# Side-chain chemistry at a nanobody interface with a DUF4177 protein

A surface that mixes exposed hydrophobic side chains with charged ones poses a double problem: a binder must cover the former without stripping water from the latter and leaving them unpaired. The largely β-stranded site studied here, on a DUF4177 domain-containing protein from a Flavobacteriales bacterium, was of this kind. All structures and binding effects described below were computed, not measured.

Target sequence: MKKLLFLLFIALGPMVSAQTLHDFATVEFSPAIRKLGVFSSAMPSKVVDLKVVHMDKSQMDILSFFQEVQDMEKLGWEVTSQDVVSLDKGVHMYVWSMRKPKP

Starting nanobody sequence: QVQLQESGGGLVQPGGSLRLSCAASGSISRVEIMGWYRQAPGKQREQVATISYNGGTIYADSVKGRFTISRDNAKNTVYLQMNSLKPEDTAVYYCNANYVDDDGEPDESWGQGTQVTVSS

A model of the two together, with the target as the first chain:
């Protein structure tokens, strides 16, 4: 185990080799078609069907959406933006962008 | 209901390329998810590639690196560029769309299919 020693990195070598790159993903919540999509090059991409849980159409299986985001956060992903894409007829898609530092 | 029209299938030699197109028409409030599935004789239909309105993509492992799905949202058209074709890619290819119908309910449409044959 390392002691409470502060390490000074040599500016040229470690800073260049330690440049942080990220993996990226999006989570697309589409309540109107009852689907949740996860799209990434760094984890399996998927589209899953959402079950109808209650009468309120705006809250259809939103817990699965929150659970997916939380599961990704446990794996080191963080939310970087939250967008709404408006479709015709008042239908909305919710798009959350996420990133994770490369190992 | 959304109608799907596929085109671009045909006969090609191993190692060759084809580009499939599928145009969606009808009562369209923007198709959220489009994709390509295929079915070889005696086999179940399988996913090949899927693309969301935002450009998120999914590929079957057997086609990764060889096939590219894309879409033109203004034309409600999806494309599948198939490179380095193998005899195992021989199948009927079906276009698929997931959208919201005029009653606000989720709906799914399938094309009639286009034959792709990879043979010497």

Residues were numbered sequentially along each chain, not by an antibody scheme. Initially, the binder's CDR1 lay against target I33, L87 and D88, CDR2 met target E28 and F39, and CDR3 reached target R34 and K89. Each candidate was built from, and compared with, the best design so far, termed the template.

## 1. S29L, E32L and G104I

Binding was modelled for S29L, E32L and G104I, which together helped. Binder L32 gave up the glutamate's hydrogen bond to target S30 and its contact with L87, but stayed against target I33. Binder L29 packed against target D88 and K89, where serine had made little contact, and I104 also reached that lysine. Binder D102 exchanged its salt bridge to target K89 for a backbone hydrogen bond. Added nonpolar contact plausibly outweighed the polar losses, although no change was isolated. All three entered the template.

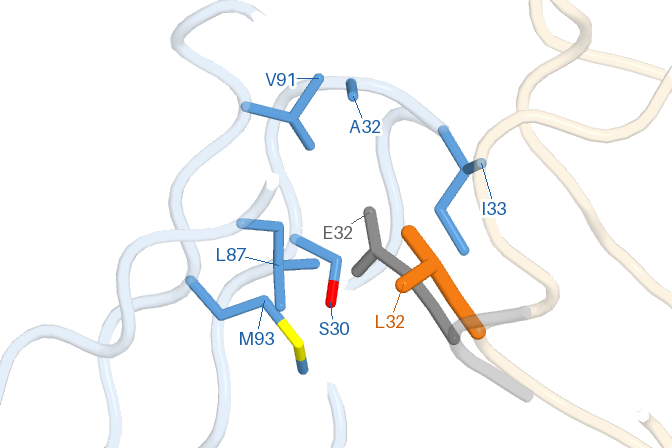
E32L is shown with the old side chain in gray, the new one in orange and target residues, including S30, I33 and L87, in blue. The close-ups each come from a single predicted structure, whose polar contacts are dashed; only those that persist from model to model count as bonds in the text.

## 2. R30K and G56N

The model estimated that R30K with G56N left binding about the same. Binder K30 still touched target L87 but lacked the arginine's salt bridge to target D88. Binder N56, unlike glycine, hydrogen-bonded to target E28 and rested on F39. Loss and gain may have cancelled, and the template was retained.

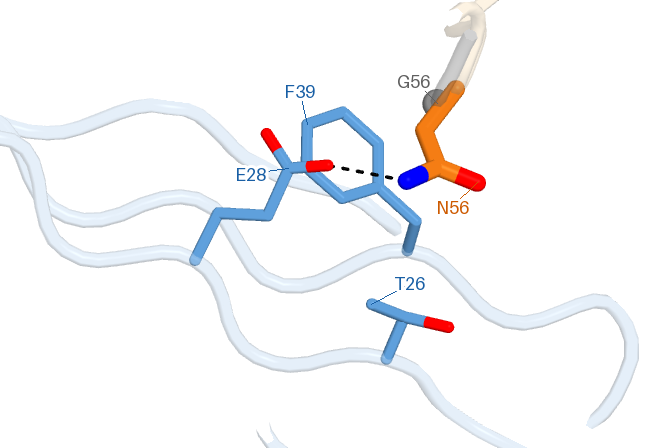
G56N is shown beside target T26, E28 and F39.

## 3. G56N and D107R

Applied to this binder, G56N with D107R was predicted to be beneficial. Binder N56 again engaged target E28 and F39, and binder N54 also gained a hydrogen bond to E28, this time with R30 preserved. Position 107 made no stable target contact as either residue. The amide hydrogen bonds to the carboxylate offered the likelier explanation, though a longer-range effect of the charge reversal could not be excluded. Both changes were carried forward.

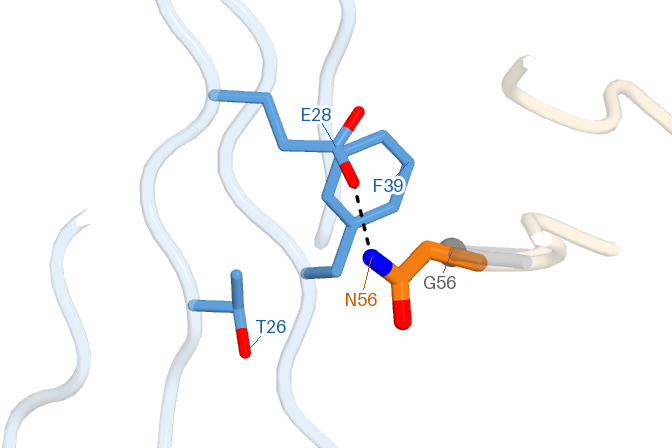
G56N is shown with target E28 and its neighbours T26 and F39.

## 4. Y53Q

The predicted affinity of the Y53Q candidate came out behind the template's. Both side chains touched target L87, so the contacts alone did not explain the decline. An aromatic ring may cover a leucine better than a flexible, polar amide does. Tyrosine was kept.

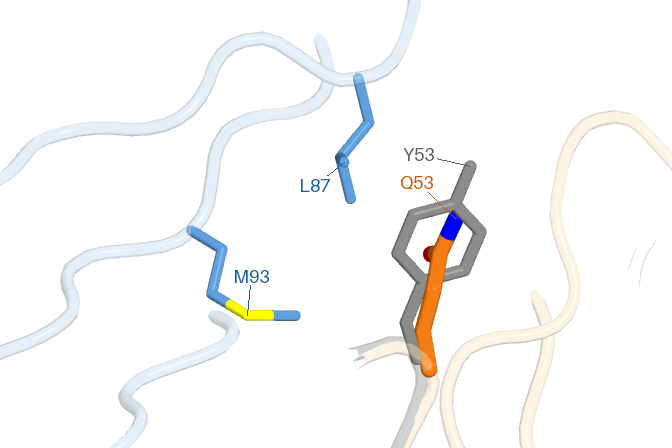
Y53Q is shown near target L87 and M93.

## 5. L32Y and I58N

The pairing of L32Y and I58N counted as a large predicted loss, and no reliable bound arrangement emerged. In the template, binder L32 lay against target I33, and binder I58 against target F39, S45 and K46. A bulky ring at the first position or a polar amide at the second might have disrupted this packing. Neither change was adopted.

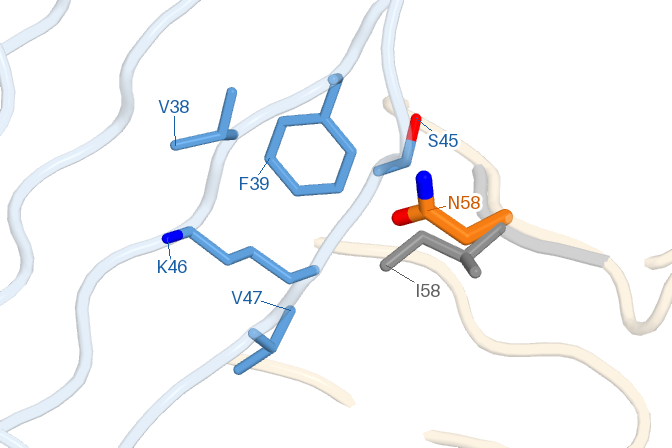
I58N is shown with the candidate laid onto the template's pose, near target F39, S45, K46 and V47.

## 6. N54R

Judged against the template, N54R conferred no appreciable change in predicted binding. Arginine replaced the asparagine's hydrogen bond to target E28 with a salt bridge and also reached target M93 and V95. The cost of desolvating and ordering a long, charged side chain may have offset these additions. The template stood.

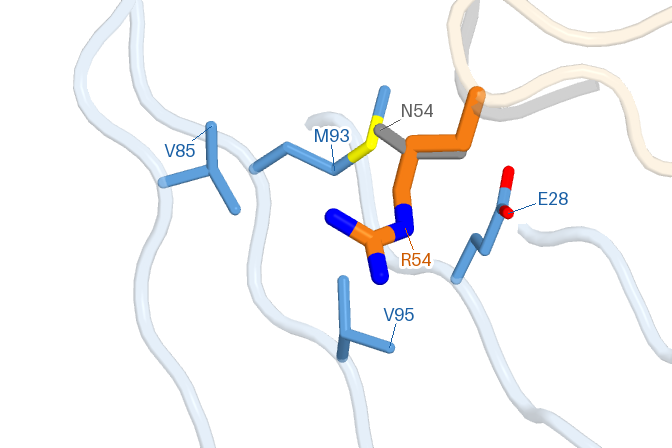
N54R is shown among target E28, V85, M93 and V95.

## 7. N54L, N56G and T57A

Binding was computed for N54L, N56G and T57A, which jointly neither helped nor hurt. Binder L54 reached target M93, but both asparagine hydrogen bonds to target E28 disappeared, and G56 only grazed target F39. Binder position 57 remained marginal to the interface. New hydrophobic contact appeared to balance the losses, and none of the changes was kept.

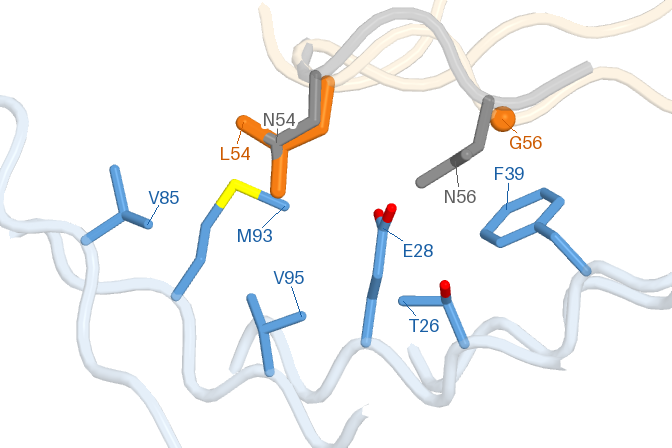
N54L and N56G are shown with target E28, F39 and M93.

## 8. N54L

The model estimated that N54L alone boosted binding. Leucine left target E28 for M93, while binder S52 and N56 continued to hydrogen-bond to the carboxylate. Position 54 thus seemed better used against the nonpolar methionine, and the comparison with candidate 7 suggested that N56G, T57A or both had masked this benefit. N54L joined the template.

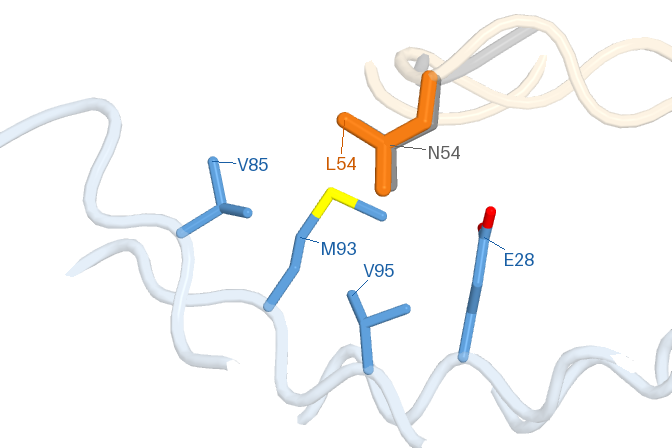
N54L is shown among target E28, V85, M93 and V95.

## 9. N56R and P106E

Applied together, N56R and P106E were predicted to be strongly detrimental. Binder R56 formed a salt bridge with target E28 and a hydrogen bond with T26, while E106 kept the proline's contacts and added a salt bridge to target R34. Binder V100 lost target V91, but the contacts hardly accounted for so large a decline. Desolvating the new charges or losing the proline's rigidity might have been responsible. The candidate was set aside.

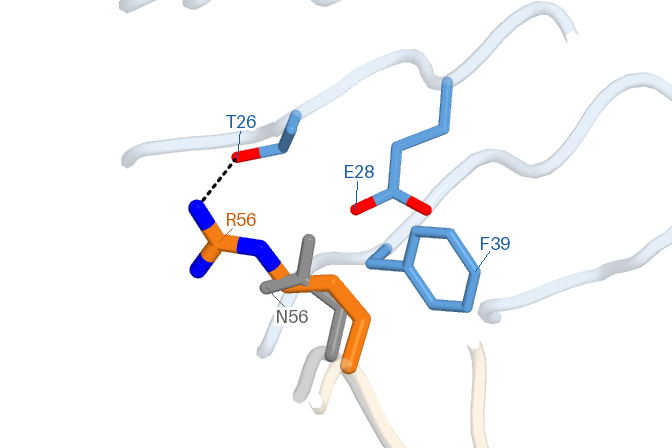
N56R is shown beside target T26, E28 and F39.

## 10. L54I and I58Y

With L54I and I58Y, computed affinity fell far behind that of the template, which was retained. Binder I54 touched target E28 and V95 instead of M93, Y58 lost target K46, and binder R30 lost its hydrogen bond to the target L87 backbone. Shape was a plausible cause, through either β-branching at position 54 or added bulk at 58.

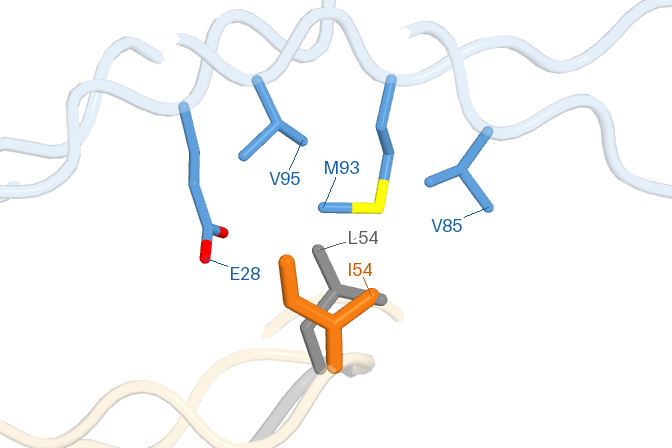
L54I is shown with target E28, V85, M93 and V95.

## 11. S52L and L54Y

S52L with L54Y amounted to a heavy loss in predicted binding. Binder L52 lay against target E28 and F39 but could not supply the serine's hydrogen bond, perhaps leaving the carboxylate poorly satisfied. Binder Y54 kept target M93 and added V85, while CDR3 lost packing against target V91 and R34. The two effects could not be separated, and neither change was kept.

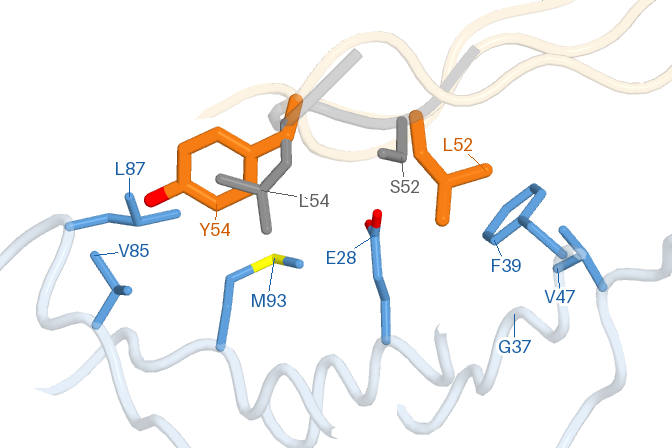
L54Y and S52L are shown near target E28, F39, V85 and M93.

## 12. L32I, T50E and N56G

Relative to the template, L32I, T50E and N56G conferred essentially no change in modelled binding. Binder I32 added target M93 to the existing contact with target I33, and E50, like threonine, only brushed target V47. Glycine at 56 surrendered the hydrogen bond to target E28, for which extra packing by binder positions 32, 52, 54 and 58 may have compensated. The template was unchanged.

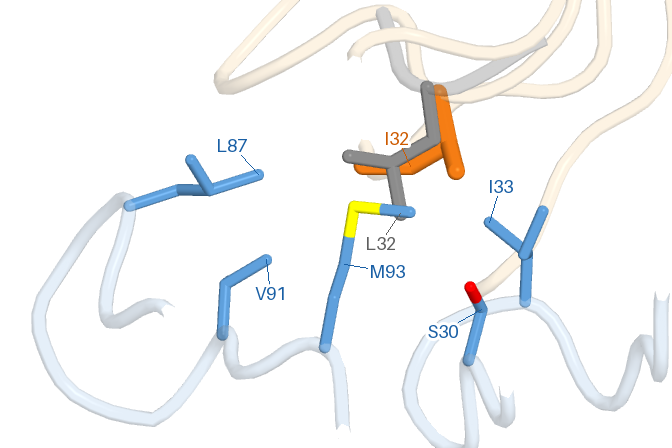
L32I is shown among target I33, L87, V91 and M93.

## 13. R30L and I104G

Binding was predicted for R30L with I104G, which made little difference. Binder L30 traded the arginine's hydrogen bond and salt bridge for packing across target L87, D88 and V91, apparently a fair exchange. Binder I104 had by then only a glancing contact with target K89, so its removal probably cost little. The template again stood.

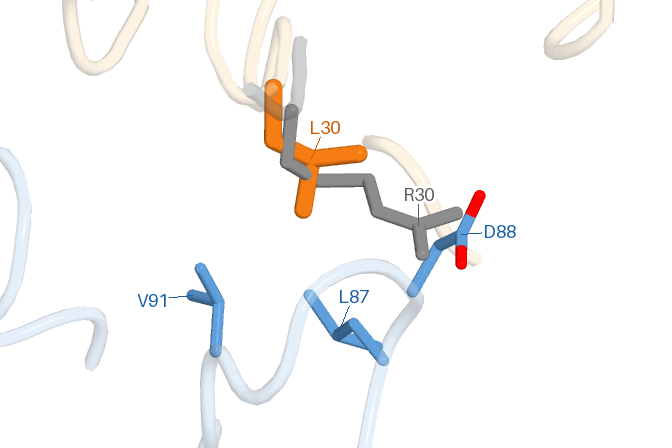
R30L is shown beside target L87, D88 and V91.

## 14. L54V and P106I

The model estimated that L54V with P106I greatly diminished binding, and it could not place the candidate with confidence. Valine may have been too short to reach target M93, or replacing proline may have loosened CDR3 over target I33 and R34. Both explanations remained conjectural, and the changes were discarded.

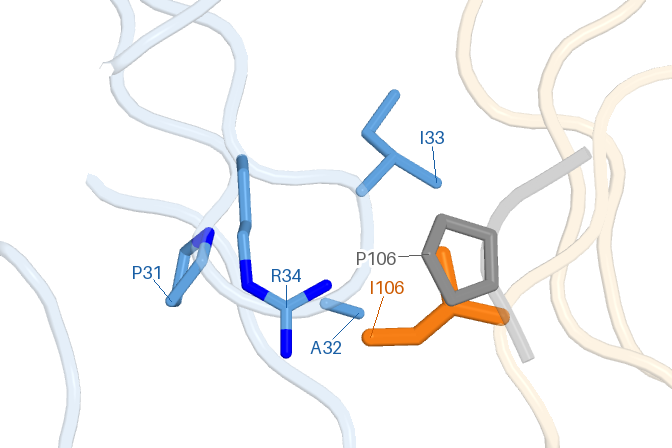
P106I is shown with target P31, A32, I33 and R34.

## 15. S52K, N56W and P106D

In combination, S52K, N56W and P106D were predicted to be severely detrimental and were not adopted. No dependable complex was obtained. Much larger side chains had replaced both hydrogen-bond partners of target E28, suggesting crowding, while a carboxylate had replaced the proline beside target I33.

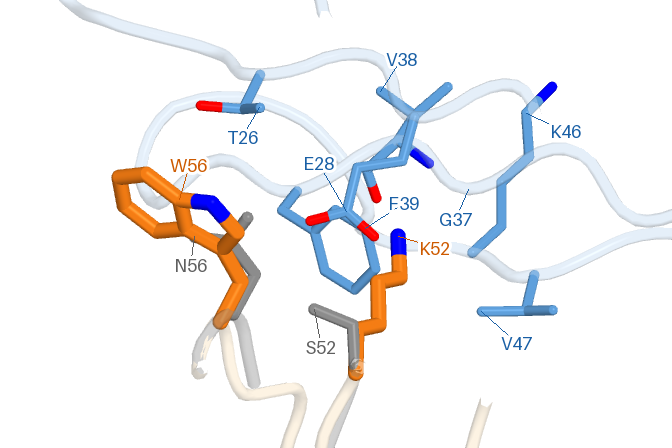
N56W and S52K are shown with the candidate laid onto the template's pose, near target T26, E28 and F39.

## 16. L32F

The expected affinity of the L32F candidate trailed the template's. Whereas leucine had touched only target I33, phenylalanine also reached target S30, L87, V91 and M93. However, binder R30 lost its hydrogen bond to the target L87 backbone, and binder V100 lost target V91. The ring seemingly gained contact at its neighbours' expense, and leucine was kept.

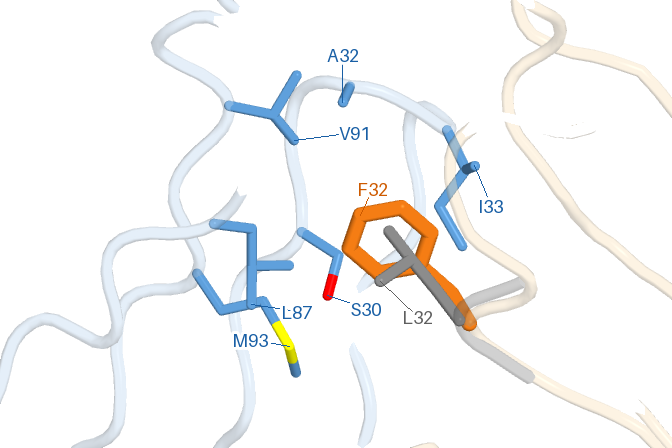
L32F is shown among target S30, I33, L87, V91 and M93.

## The resulting design and the preferences of the site

Candidate 8 ranked best overall. It carried S29L, E32L, N54L, G56N, G104I and D107R, had a confidently modelled interface, and was predicted to bind far better than the starting nanobody.

Final sequence: QVQLQESGGGLVQPGGSLRLSCAASGSILRVLIMGWYRQAPGKQREQVATISYLGNTIYADSVKGRFTISRDNAKNTVYLQMNSLKPEDTAVYYCNANYVDDDIEPRESWGQGTQVTVSS

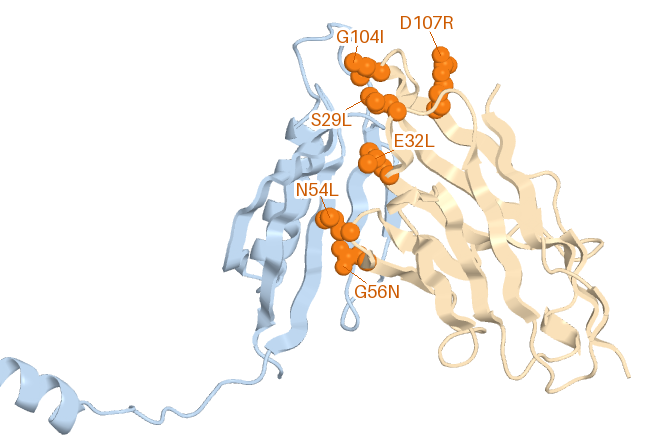
The whole final complex is shown with the target in pale blue, the binder in pale orange and side chains differing from the start as orange spheres.

The predictions favored compact hydrogen-bond donors at target E28, supplied by binder S52 and N56, surrounded by well-fitted nonpolar contacts: leucine at binder position 54 against target M93, tyrosine at 53 against target L87 and isoleucine at 58 against target F39. Target I33 was best met by a medium aliphatic residue at binder position 32 and by proline at 106. Near target D88, binder L29 and R30 completed the interface, although leucine at 30 and glycine at 104 were tolerated together.

The predictions argued against phenylalanine at binder position 32 and glutamine at 53, each tested alone. Evidence from combined changes also counselled against replacing binder S52, I58 or P106, placing a large residue at 56, or using β-branched or aromatic residues at 54. Extra salt bridges and broader contact did not by themselves improve predicted binding. The favored binder covered the hydrophobic patches without crowding them and kept target E28 hydrogen-bonded.